# Reading a helical binder's contacts on Peptidase P60

The surface covered here is a broad patch rich in aromatic rings and positive charge, on Peptidase P60 from Alphaproteobacteria. The binder is a small helical protein of 94 residues. The structures are predictions, and the binding changes come from a computer model's judgement of those predicted interfaces; nothing is measured.

Target sequence: MMSMQMEVVTEAKSWLGTPYRHQASLKHVGCDCLGLLRGVWREVKGDEPELAPPYAPRWSDATKNDLLLEMAERNFCRKSQGAEIEVGDILLFKYRQNLPTRHVAIAISSDEFIHAYAGRGVVVNSFSAWWQRHMAGHFSWHYAAKS

Starting binder: MYDEEGREILELLERMLEKNKGNPAYAALIKREIDTFKSLSELYEKNGLGPVSKDLSNAFFMAADLDSFWEKHGMKNLSEDEKRLMEILEKKLE

Here is the predicted structure of the unmutated complex.
Amino acid sequence: MMSMQMEVVTEAKSWLGTPYRHQASLKHVGCDCLGLLRGVWREVKGDEPELAPPYAPRWSDATKNDLLLEMAERNFCRKSQGAEIEVGDILLFKYRQNLPTRHVAIAISSDEFIHAYAGRGVVVNSFSAWWQRHMAGHFSWHYAAKS
Amino acid sequence: MYDEEGREILELLERMLEKNKGNPAYAALIKREIDTFKSLSELYEKNGLGPVSKDLSNAFFMAADLDSFWEKHGMKNLSEDEKRLMEILEKKLE
């Protein structure tokens, strides 16, 4: 029986080459970074955890809350800073510490992640020093709670 | 098609490319950003998705590509065009 970690990674990899499309979540047709995560969730867990929040300024403008990070905290298990990156883990990124989180990826090994990248689609990226310094959150799935 | 902000982004990138022809690695990065911006604009126009300038993922990745390149190569004295471009991108990421 395949572990949930391997189900997540297998599903994420099946999205490779999906074109980038804002607010979409359709394998091999189009997705954005959250759309990739939503697609993997649907396959592995069934129902999506929440309605996909729009990237609309009014969500981020209301209280300067980090809505993507907050959604992740509600739906996944936050790992401490410096924890090992395990396959299937969810990685959130921001450009500067005082800005909201704007990007999400799925780890496929300790040093690579998969994400939907504007202009390239769903691709694998190295977890280089720059990305490590810009990580805003590190999460695992609720494996025990959902099994 | 580009809105006013998208035209400014592209104009900044094209001036940066012209000024940095003597740095092949940097010119290649800038050229890739230009090509990506144009390709996304064509895709967005074809699919009715609005101007590419409003795409926060493109803004994030352009900022990430440039900032990581500048850091890796110790480029500390950014031109006015480079500073203006980052001002635009950072504001979008707020």

On the target, Phe93, Tyr95, Tyr117, Trp130 and Trp131 supply the rings, Arg96, Arg102, Arg120 and Arg133 the charge, and His22 and His103 a mixture of both characters. The binder's third helix, roughly residues 56 to 71, crosses the middle of this patch. Its second and fourth helices flank it. Each trial changes the incumbent, the best design so far, which at first is the starting binder.

## Arginine 32 to methionine, leucine 56 to methionine, glutamate 90 to leucine

What happens when two charges leave the binder's rim? Binder Arg32 lies against target Arg120, like charge beside like. Leu56 packs on Arg102, while Glu90 packs on Tyr95 and forms a salt bridge with Arg96.

Predicted binding is about the same, so the incumbent stays. The three new side chains keep the packing, but the salt bridge to Arg96 is gone. Relief of the Arg32 clash of charges may offset that loss, though the swaps are not separated.

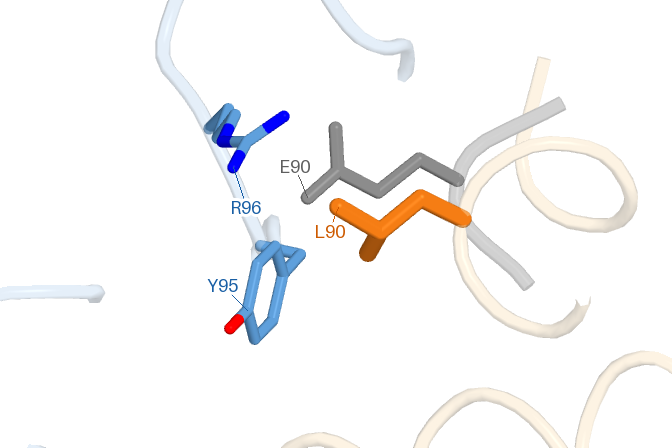
Glutamate 90 to leucine beside target Tyr95 and Arg96, with the old side chain gray, the new one orange and the target's residues blue. The close-ups each come from a single predicted structure, whose polar contacts are dashed; only those that persist from model to model count as bonds in the text.

## Leucine 40 to valine, aspartate 65 to leucine, glutamate 94 to glutamine

Can the binder give up two more acids? Leu40 only grazes Ala118. Asp65 hydrogen-bonds to Tyr117 and packs on it, and Glu94 packs on Leu99.

Predicted binding is again essentially unchanged, and the incumbent stays. Val40 now packs on Ala118, and Gln94 keeps Leu99 while its backbone hydrogen-bonds to Arg102. Leu65 has little hold on Tyr117, probably because it cannot replace the lost hydrogen bond. The small gains may cover that loss.

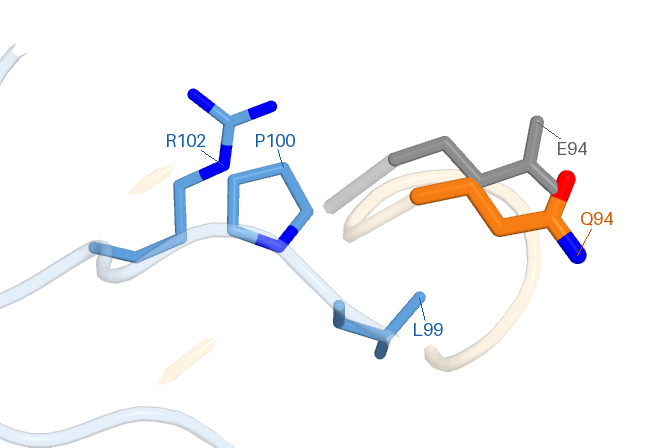
Glutamate 94 to glutamine near target Leu99, Pro100 and Arg102.

## Serine 57 to phenylalanine, aspartate 65 to tryptophan

Would large rings suit helix 3 better than small polar groups? Ser57 hydrogen-bonds to Tyr20, and Asp65 holds Tyr117.

Predicted binding is weaker, and the swaps are dropped. The model does not settle on a reliable arrangement, so there are no new contacts to read. Two bulky rings may simply need more room than the residues they replace, but the trial cannot say which matters more.

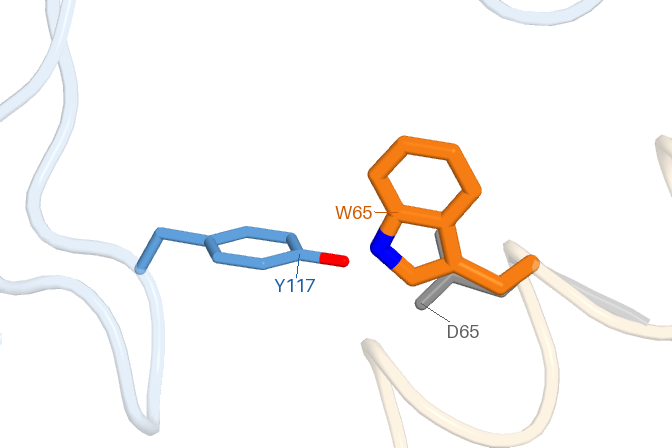
Aspartate 65 to tryptophan near target Tyr117, with the variant laid onto the earlier design's pose.

## Phenylalanine 61 to glutamate, aspartate 65 to proline, glutamate 71 to asparagine

How much does helix 3 tolerate in one go? Phe61 packs on His103, Tyr117 and Ala118; Asp65 holds Tyr117; Glu71 makes a salt bridge with Arg133.

Here predicted binding is far weaker, and the incumbent stays. Again the predicted placement is too uncertain to interpret. Proline tends to disrupt a helix, which may contribute, but the three swaps cannot be told apart.

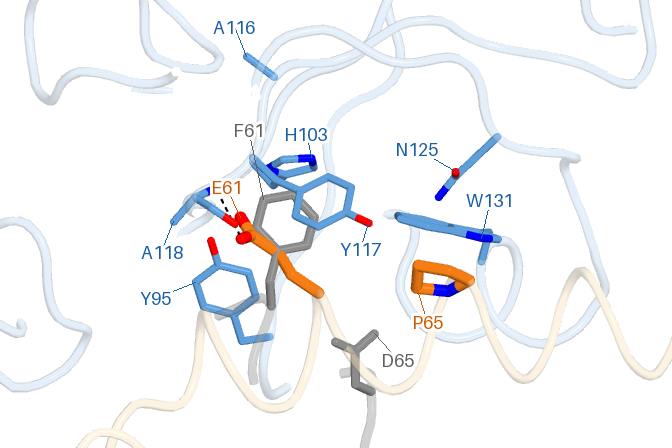
Phenylalanine 61 to glutamate and aspartate 65 to proline, with target Tyr95, His103, Tyr117 and Trp131 among the residues drawn.

## Serine 68 to isoleucine

What does a greasier side chain do beside tryptophan? Ser68, on helix 3, packs on Trp130 alone.

Predicted binding is far stronger, and Ile68 joins the incumbent. It packs on both Trp130 and Trp131. A larger, nonpolar side chain probably suits this pair of rings better than a small polar one. Arg32 loses its packing on Arg120, evidently at little cost.

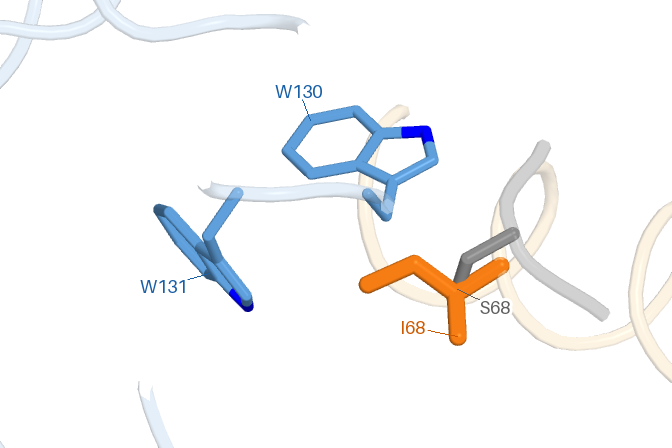
Serine 68 to isoleucine beside target Trp130 and Trp131.

## Leucine 49 to valine

Does a loop residue with no lasting contact matter? Leu49 sits near the target's His22 without holding on to it.

Predicted binding hardly moves, and leucine stays. Val49 does pack on His22, but a small side chain probably adds too little contact to register.

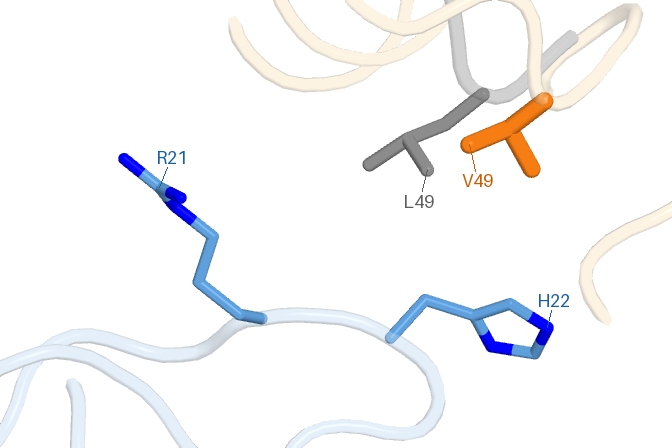
Leucine 49 to valine near target Arg21 and His22.

## Leucine 43 to tyrosine

Is there more to gain at the edge of helix 2? Leu43 just brushes Tyr20.

Predicted binding is stronger, and Tyr43 is carried forward with Ile68. The new ring packs on Arg21. Aromatic rings often sit well against arginine, which is a likely reason for the gain.

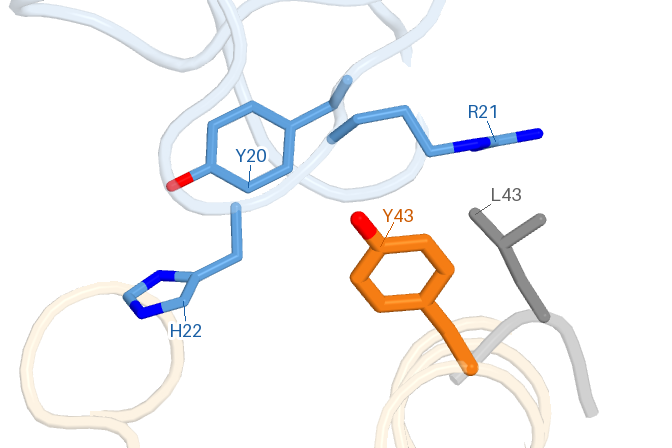
Leucine 43 to tyrosine near target Tyr20, Arg21 and His22.

## Alanine 63 to glutamate, alanine 64 to glycine

What if two neighboring alanines change in opposite directions, one larger and charged, the other smaller? Ala63 packs on Tyr95 and Ala64 on Trp130.

Predicted binding is far weaker, so both alanines remain. No dependable new contacts emerge. Glycine loosens helices and glutamate brings charge to a mostly nonpolar spot; either could hurt, and the pair leaves the question open.

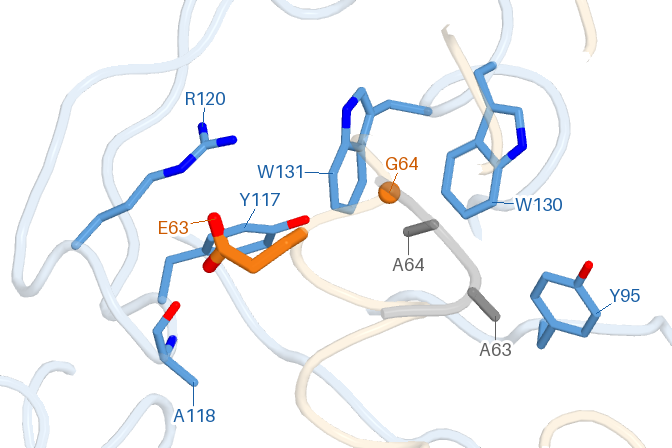
Alanine 63 to glutamate and alanine 64 to glycine, with target Tyr95, Trp130 and Trp131 among the residues drawn and the variant laid onto the earlier design's pose.

## Glutamate 71 to glutamine

Does the binder need a full charge opposite Arg133? Glu71 forms a salt bridge with that target residue.

Predicted binding is level with the incumbent, which keeps its glutamate. Gln71 hydrogen-bonds to Arg133 instead, so a polar partner seems to serve here about as well as a charged one.

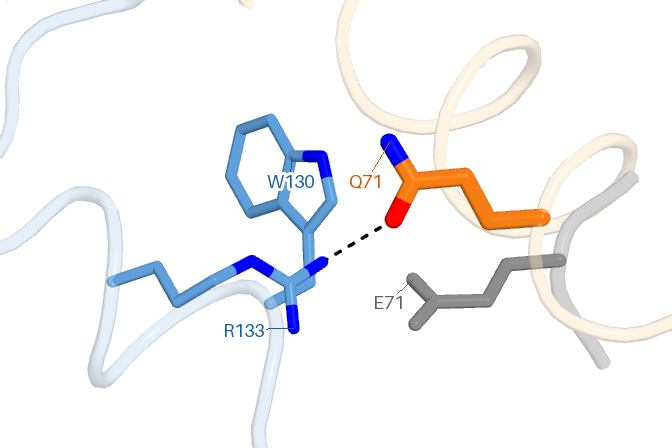
Glutamate 71 to glutamine near target Trp130 and Arg133.

## Phenylalanine 61 to tyrosine

Can one added hydroxyl improve a ring that is already well placed? Phe61 packs on His103, Tyr117 and Ala118.

Predicted binding does not change appreciably, and phenylalanine stays. Tyr61 keeps all that packing, adds Tyr20, and hydrogen-bonds to His103, while its backbone hydrogen-bonds to Tyr117. The contacts look richer, yet they do not explain why the prediction stands still.

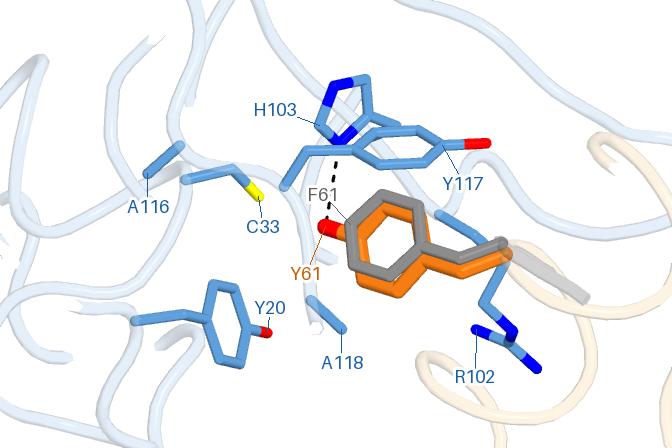
Phenylalanine 61 to tyrosine, with target Tyr20, His103, Tyr117 and Ala118 among the residues drawn.

## Arginine 32 to alanine, phenylalanine 61 to tyrosine, isoleucine 68 to leucine

The same tyrosine returns, now with two companions. Do they change the picture? Arg32 is near Arg120, Phe61 packs as before, and Ile68 covers Trp130 and Trp131.

Predicted binding is far weaker, and all three swaps are set aside. Ala32 hardly meets Arg120. Tyr61 hydrogen-bonds to Tyr95 and His103, but Leu68 leaves both tryptophans and only skims Ser126 and Ser128. Losing that nonpolar contact is a plausible cause. Since tyrosine 61 alone is neutral, suspicion falls on the other swaps or on the combination.

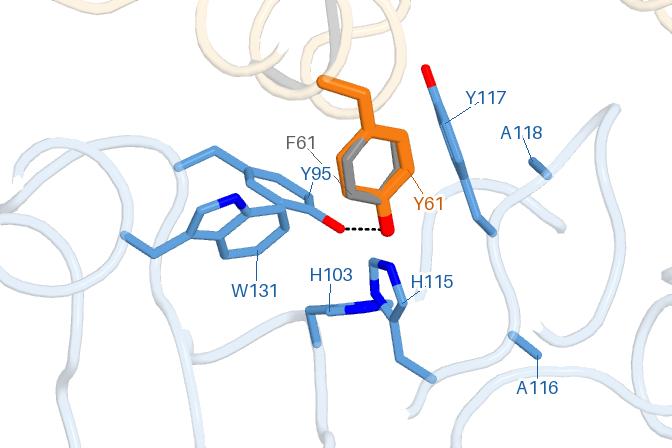
Phenylalanine 61 to tyrosine near target Tyr95, His103, Tyr117 and Trp131, with the old binder laid onto the new pose.

## Aspartate 67 to tyrosine

Would a ring beat an acid between Tyr95 and Trp130? Asp67 packs on both and hydrogen-bonds to Tyr95.

Predicted binding is far weaker, and aspartate stays. Tyr67 packs on Trp130 but gives up Tyr95. Glu90 picks up a hydrogen bond to Tyr95, and Tyr43 gains contacts with His22, yet these do not compensate. The small acid probably fits between the two rings where a larger ring does not.

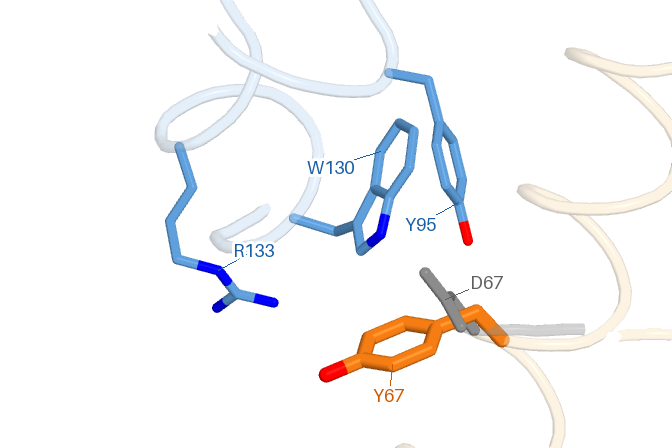
Aspartate 67 to tyrosine near target Tyr95, Trp130 and Arg133.

## Isoleucine 68 to tyrosine

If tryptophans like nonpolar company, is an aromatic ring better still? Ile68 packs on Trp130 and Trp131.

Predicted binding is far weaker, and isoleucine holds its place. Tyr68 keeps Trp130 but loses Trp131, and Asp67 no longer packs on Trp130. The bulkier ring probably fits this site poorly.

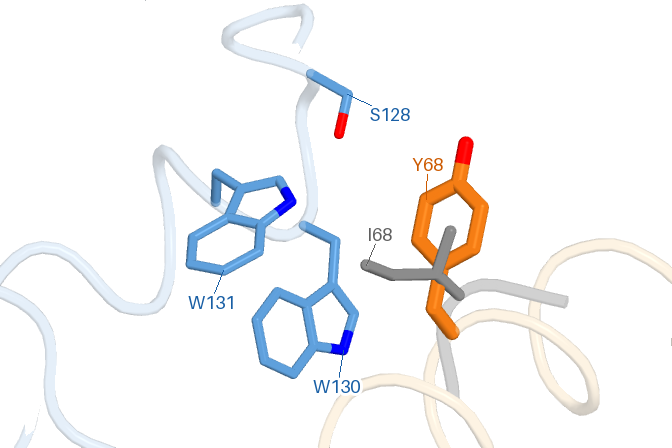
Isoleucine 68 to tyrosine near target Ser128, Trp130 and Trp131.

## Tyrosine 44 to lysine, lysine 54 to alanine, alanine 64 to tryptophan

Can a single huge side chain pay for losses elsewhere? Tyr44 packs on His22, Lys54 lightly meets Arg58 and Trp59, and Ala64 packs on Trp130.

Predicted binding is far weaker, and the incumbent is untouched. Trp64 reaches six target residues, including Tyr95 and both tryptophans. Yet Leu56 lets go of Arg102, Phe60 loses Lys94 and Trp130, and residues 44 and 54 lose their holds. The large ring may be crowding its neighbors, though the swaps came together.

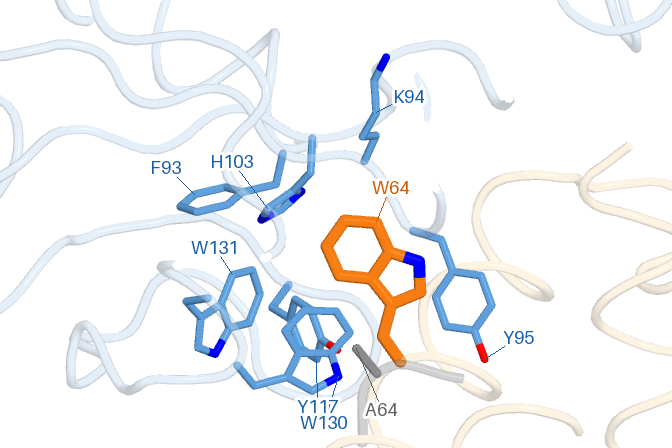
Alanine 64 to tryptophan, with target Phe93, Tyr95, His103, Trp130 and Trp131 among the residues drawn.

## Alanine 64 to isoleucine

What of a more modest enlargement, on its own? Ala64 still packs on Trp130.

Predicted binding is far weaker once more, and alanine stays. Ile64 packs on Tyr95, Trp130 and Trp131, but Leu56 loses Arg102 and Phe60 loses both tryptophans. The spot seems to have room only for a small side chain.

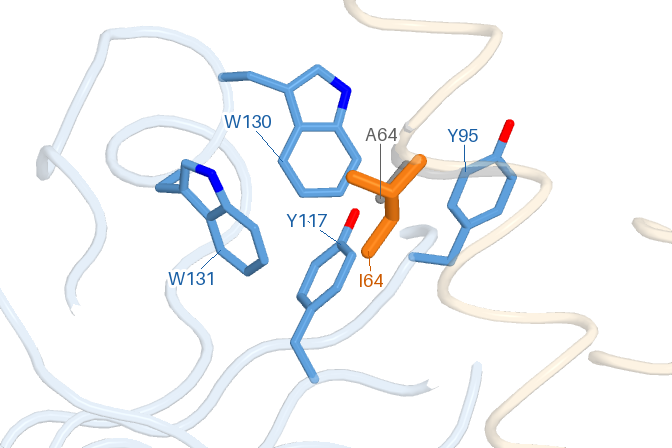
Alanine 64 to isoleucine near target Tyr95, Tyr117, Trp130 and Trp131.

## Glutamate 94 to lysine

Does reversing a charge at the binder's tail end matter? Glu94 packs on Leu99.

Predicted binding is much as before, and glutamate stays. Lys94 still packs on Leu99, and its backbone hydrogen-bonds to Arg102, while Leu56 loses Arg102. Charge appears to count for little here, perhaps because the main neighbor is nonpolar.

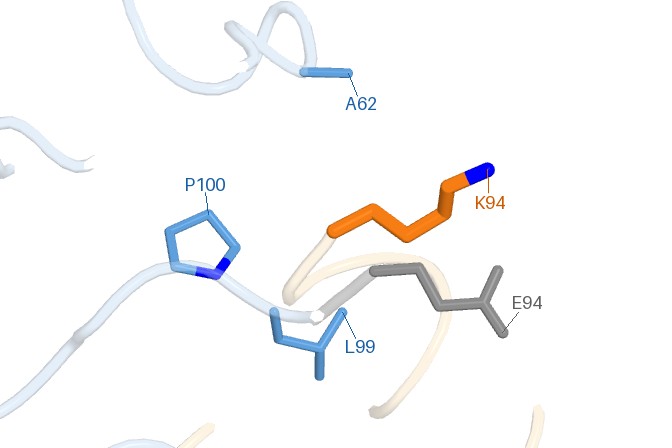
Glutamate 94 to lysine near target Ala62, Leu99 and Pro100.

## Leucine 49 to phenylalanine, alanine 63 to leucine

What if the loop gets a ring and helix 3 a larger nonpolar side chain? Leu49 has only a faint touch on His22, and Ala63 packs on Tyr95.

Predicted binding is stronger, and both swaps join Ile68 and Tyr43 in the incumbent. Phe49 packs on His22, Leu63 stays on Tyr95, and Leu93 gains Leu99. Added nonpolar surface is the likely benefit, with the credit shared.

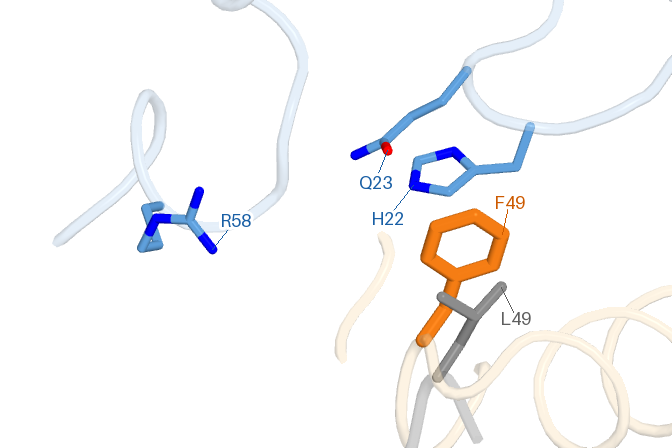
Leucine 49 to phenylalanine near target His22, Gln23 and Arg58.

## Leucine 40 to glutamine, tyrosine 44 to histidine, phenylalanine 61 to histidine

Can three more polar side chains help a largely aromatic interface? Leu40 makes slight contact with Tyr20 and Ala118. Tyr44 packs on His22 and hydrogen-bonds to it. Phe61 packs on Tyr20, His103, Tyr117 and Ala118.

Predicted binding is stronger, and all three swaps are carried forward. His61 keeps the packing and hydrogen-bonds to His103 and to the backbone of Ala118. His44 still packs on His22, to which Asp55 now hydrogen-bonds; Gln40 barely reaches Tyr20. A ring that is also polar may suit position 61, but the trial does not isolate it.

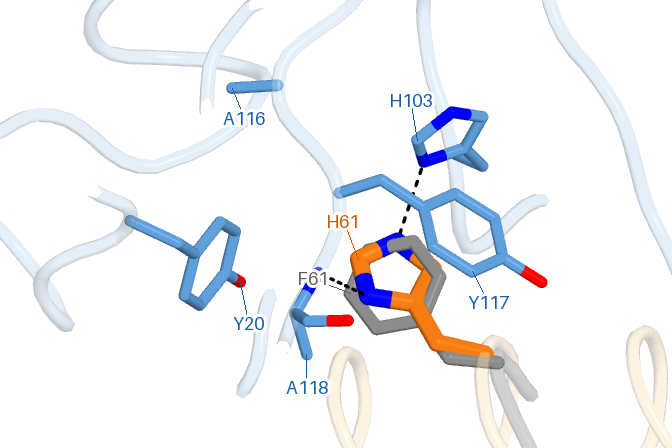
Phenylalanine 61 to histidine, with target Tyr20, His103, Tyr117 and Ala118 among the residues drawn.

## The design that results

This last incumbent is the best of the series, with predicted binding far stronger than the starting binder's. It carries Gln40, Tyr43, His44, Phe49, His61, Leu63 and Ile68.

Final binder: MYDEEGREILELLERMLEKNKGNPAYAALIKREIDTFKSQSEYHEKNGFGPVSKDLSNAFHMLADLDIFWEKHGMKNLSEDEKRLMEILEKKLE

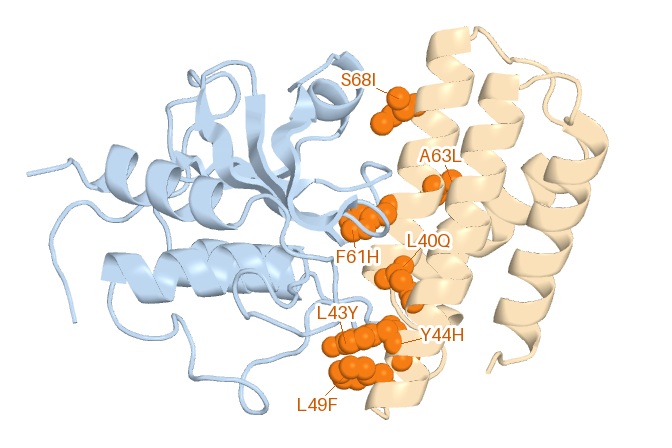
The whole final complex, target pale blue and binder pale orange, with the side chains that differ from the start as orange spheres.

## What this target wants from a binder

The predictions favor a helix 3 that fits closely against the target's rings. Position 68 wants isoleucine: serine and tyrosine are each predicted to be much weaker, and leucine appears only in a failing combination. Position 64 wants alanine, since isoleucine alone is costly and tryptophan and glycine both fare badly in company. Position 67 wants its small acid, which meets Tyr95 and Trp130 together.

Position 61 wants a ring that can pack among Tyr20, His103 and Tyr117. Phenylalanine and tyrosine are predicted to be equivalent, and histidine belongs to a favorable trio. Position 63 seems to accept leucine against Tyr95, though that swap came with phenylalanine 49.

Around Arg21 and His22, aromatic side chains are favored: tyrosine 43 helps by itself, while phenylalanine 49 and histidine 44 arrive in helpful groups. Opposite Arg133, position 71 needs a polar partner, and glutamate and glutamine do equally well. Position 94 is tolerant, with glutamate, glutamine and lysine all similar.

What to avoid is bulk where helix 3 sits tight, even when it adds contacts. Tryptophan and isoleucine at position 64 touch more of the target than alanine does, yet neighboring side chains lose their grip and predicted binding falls. A longer contact list is not, by itself, a better interface.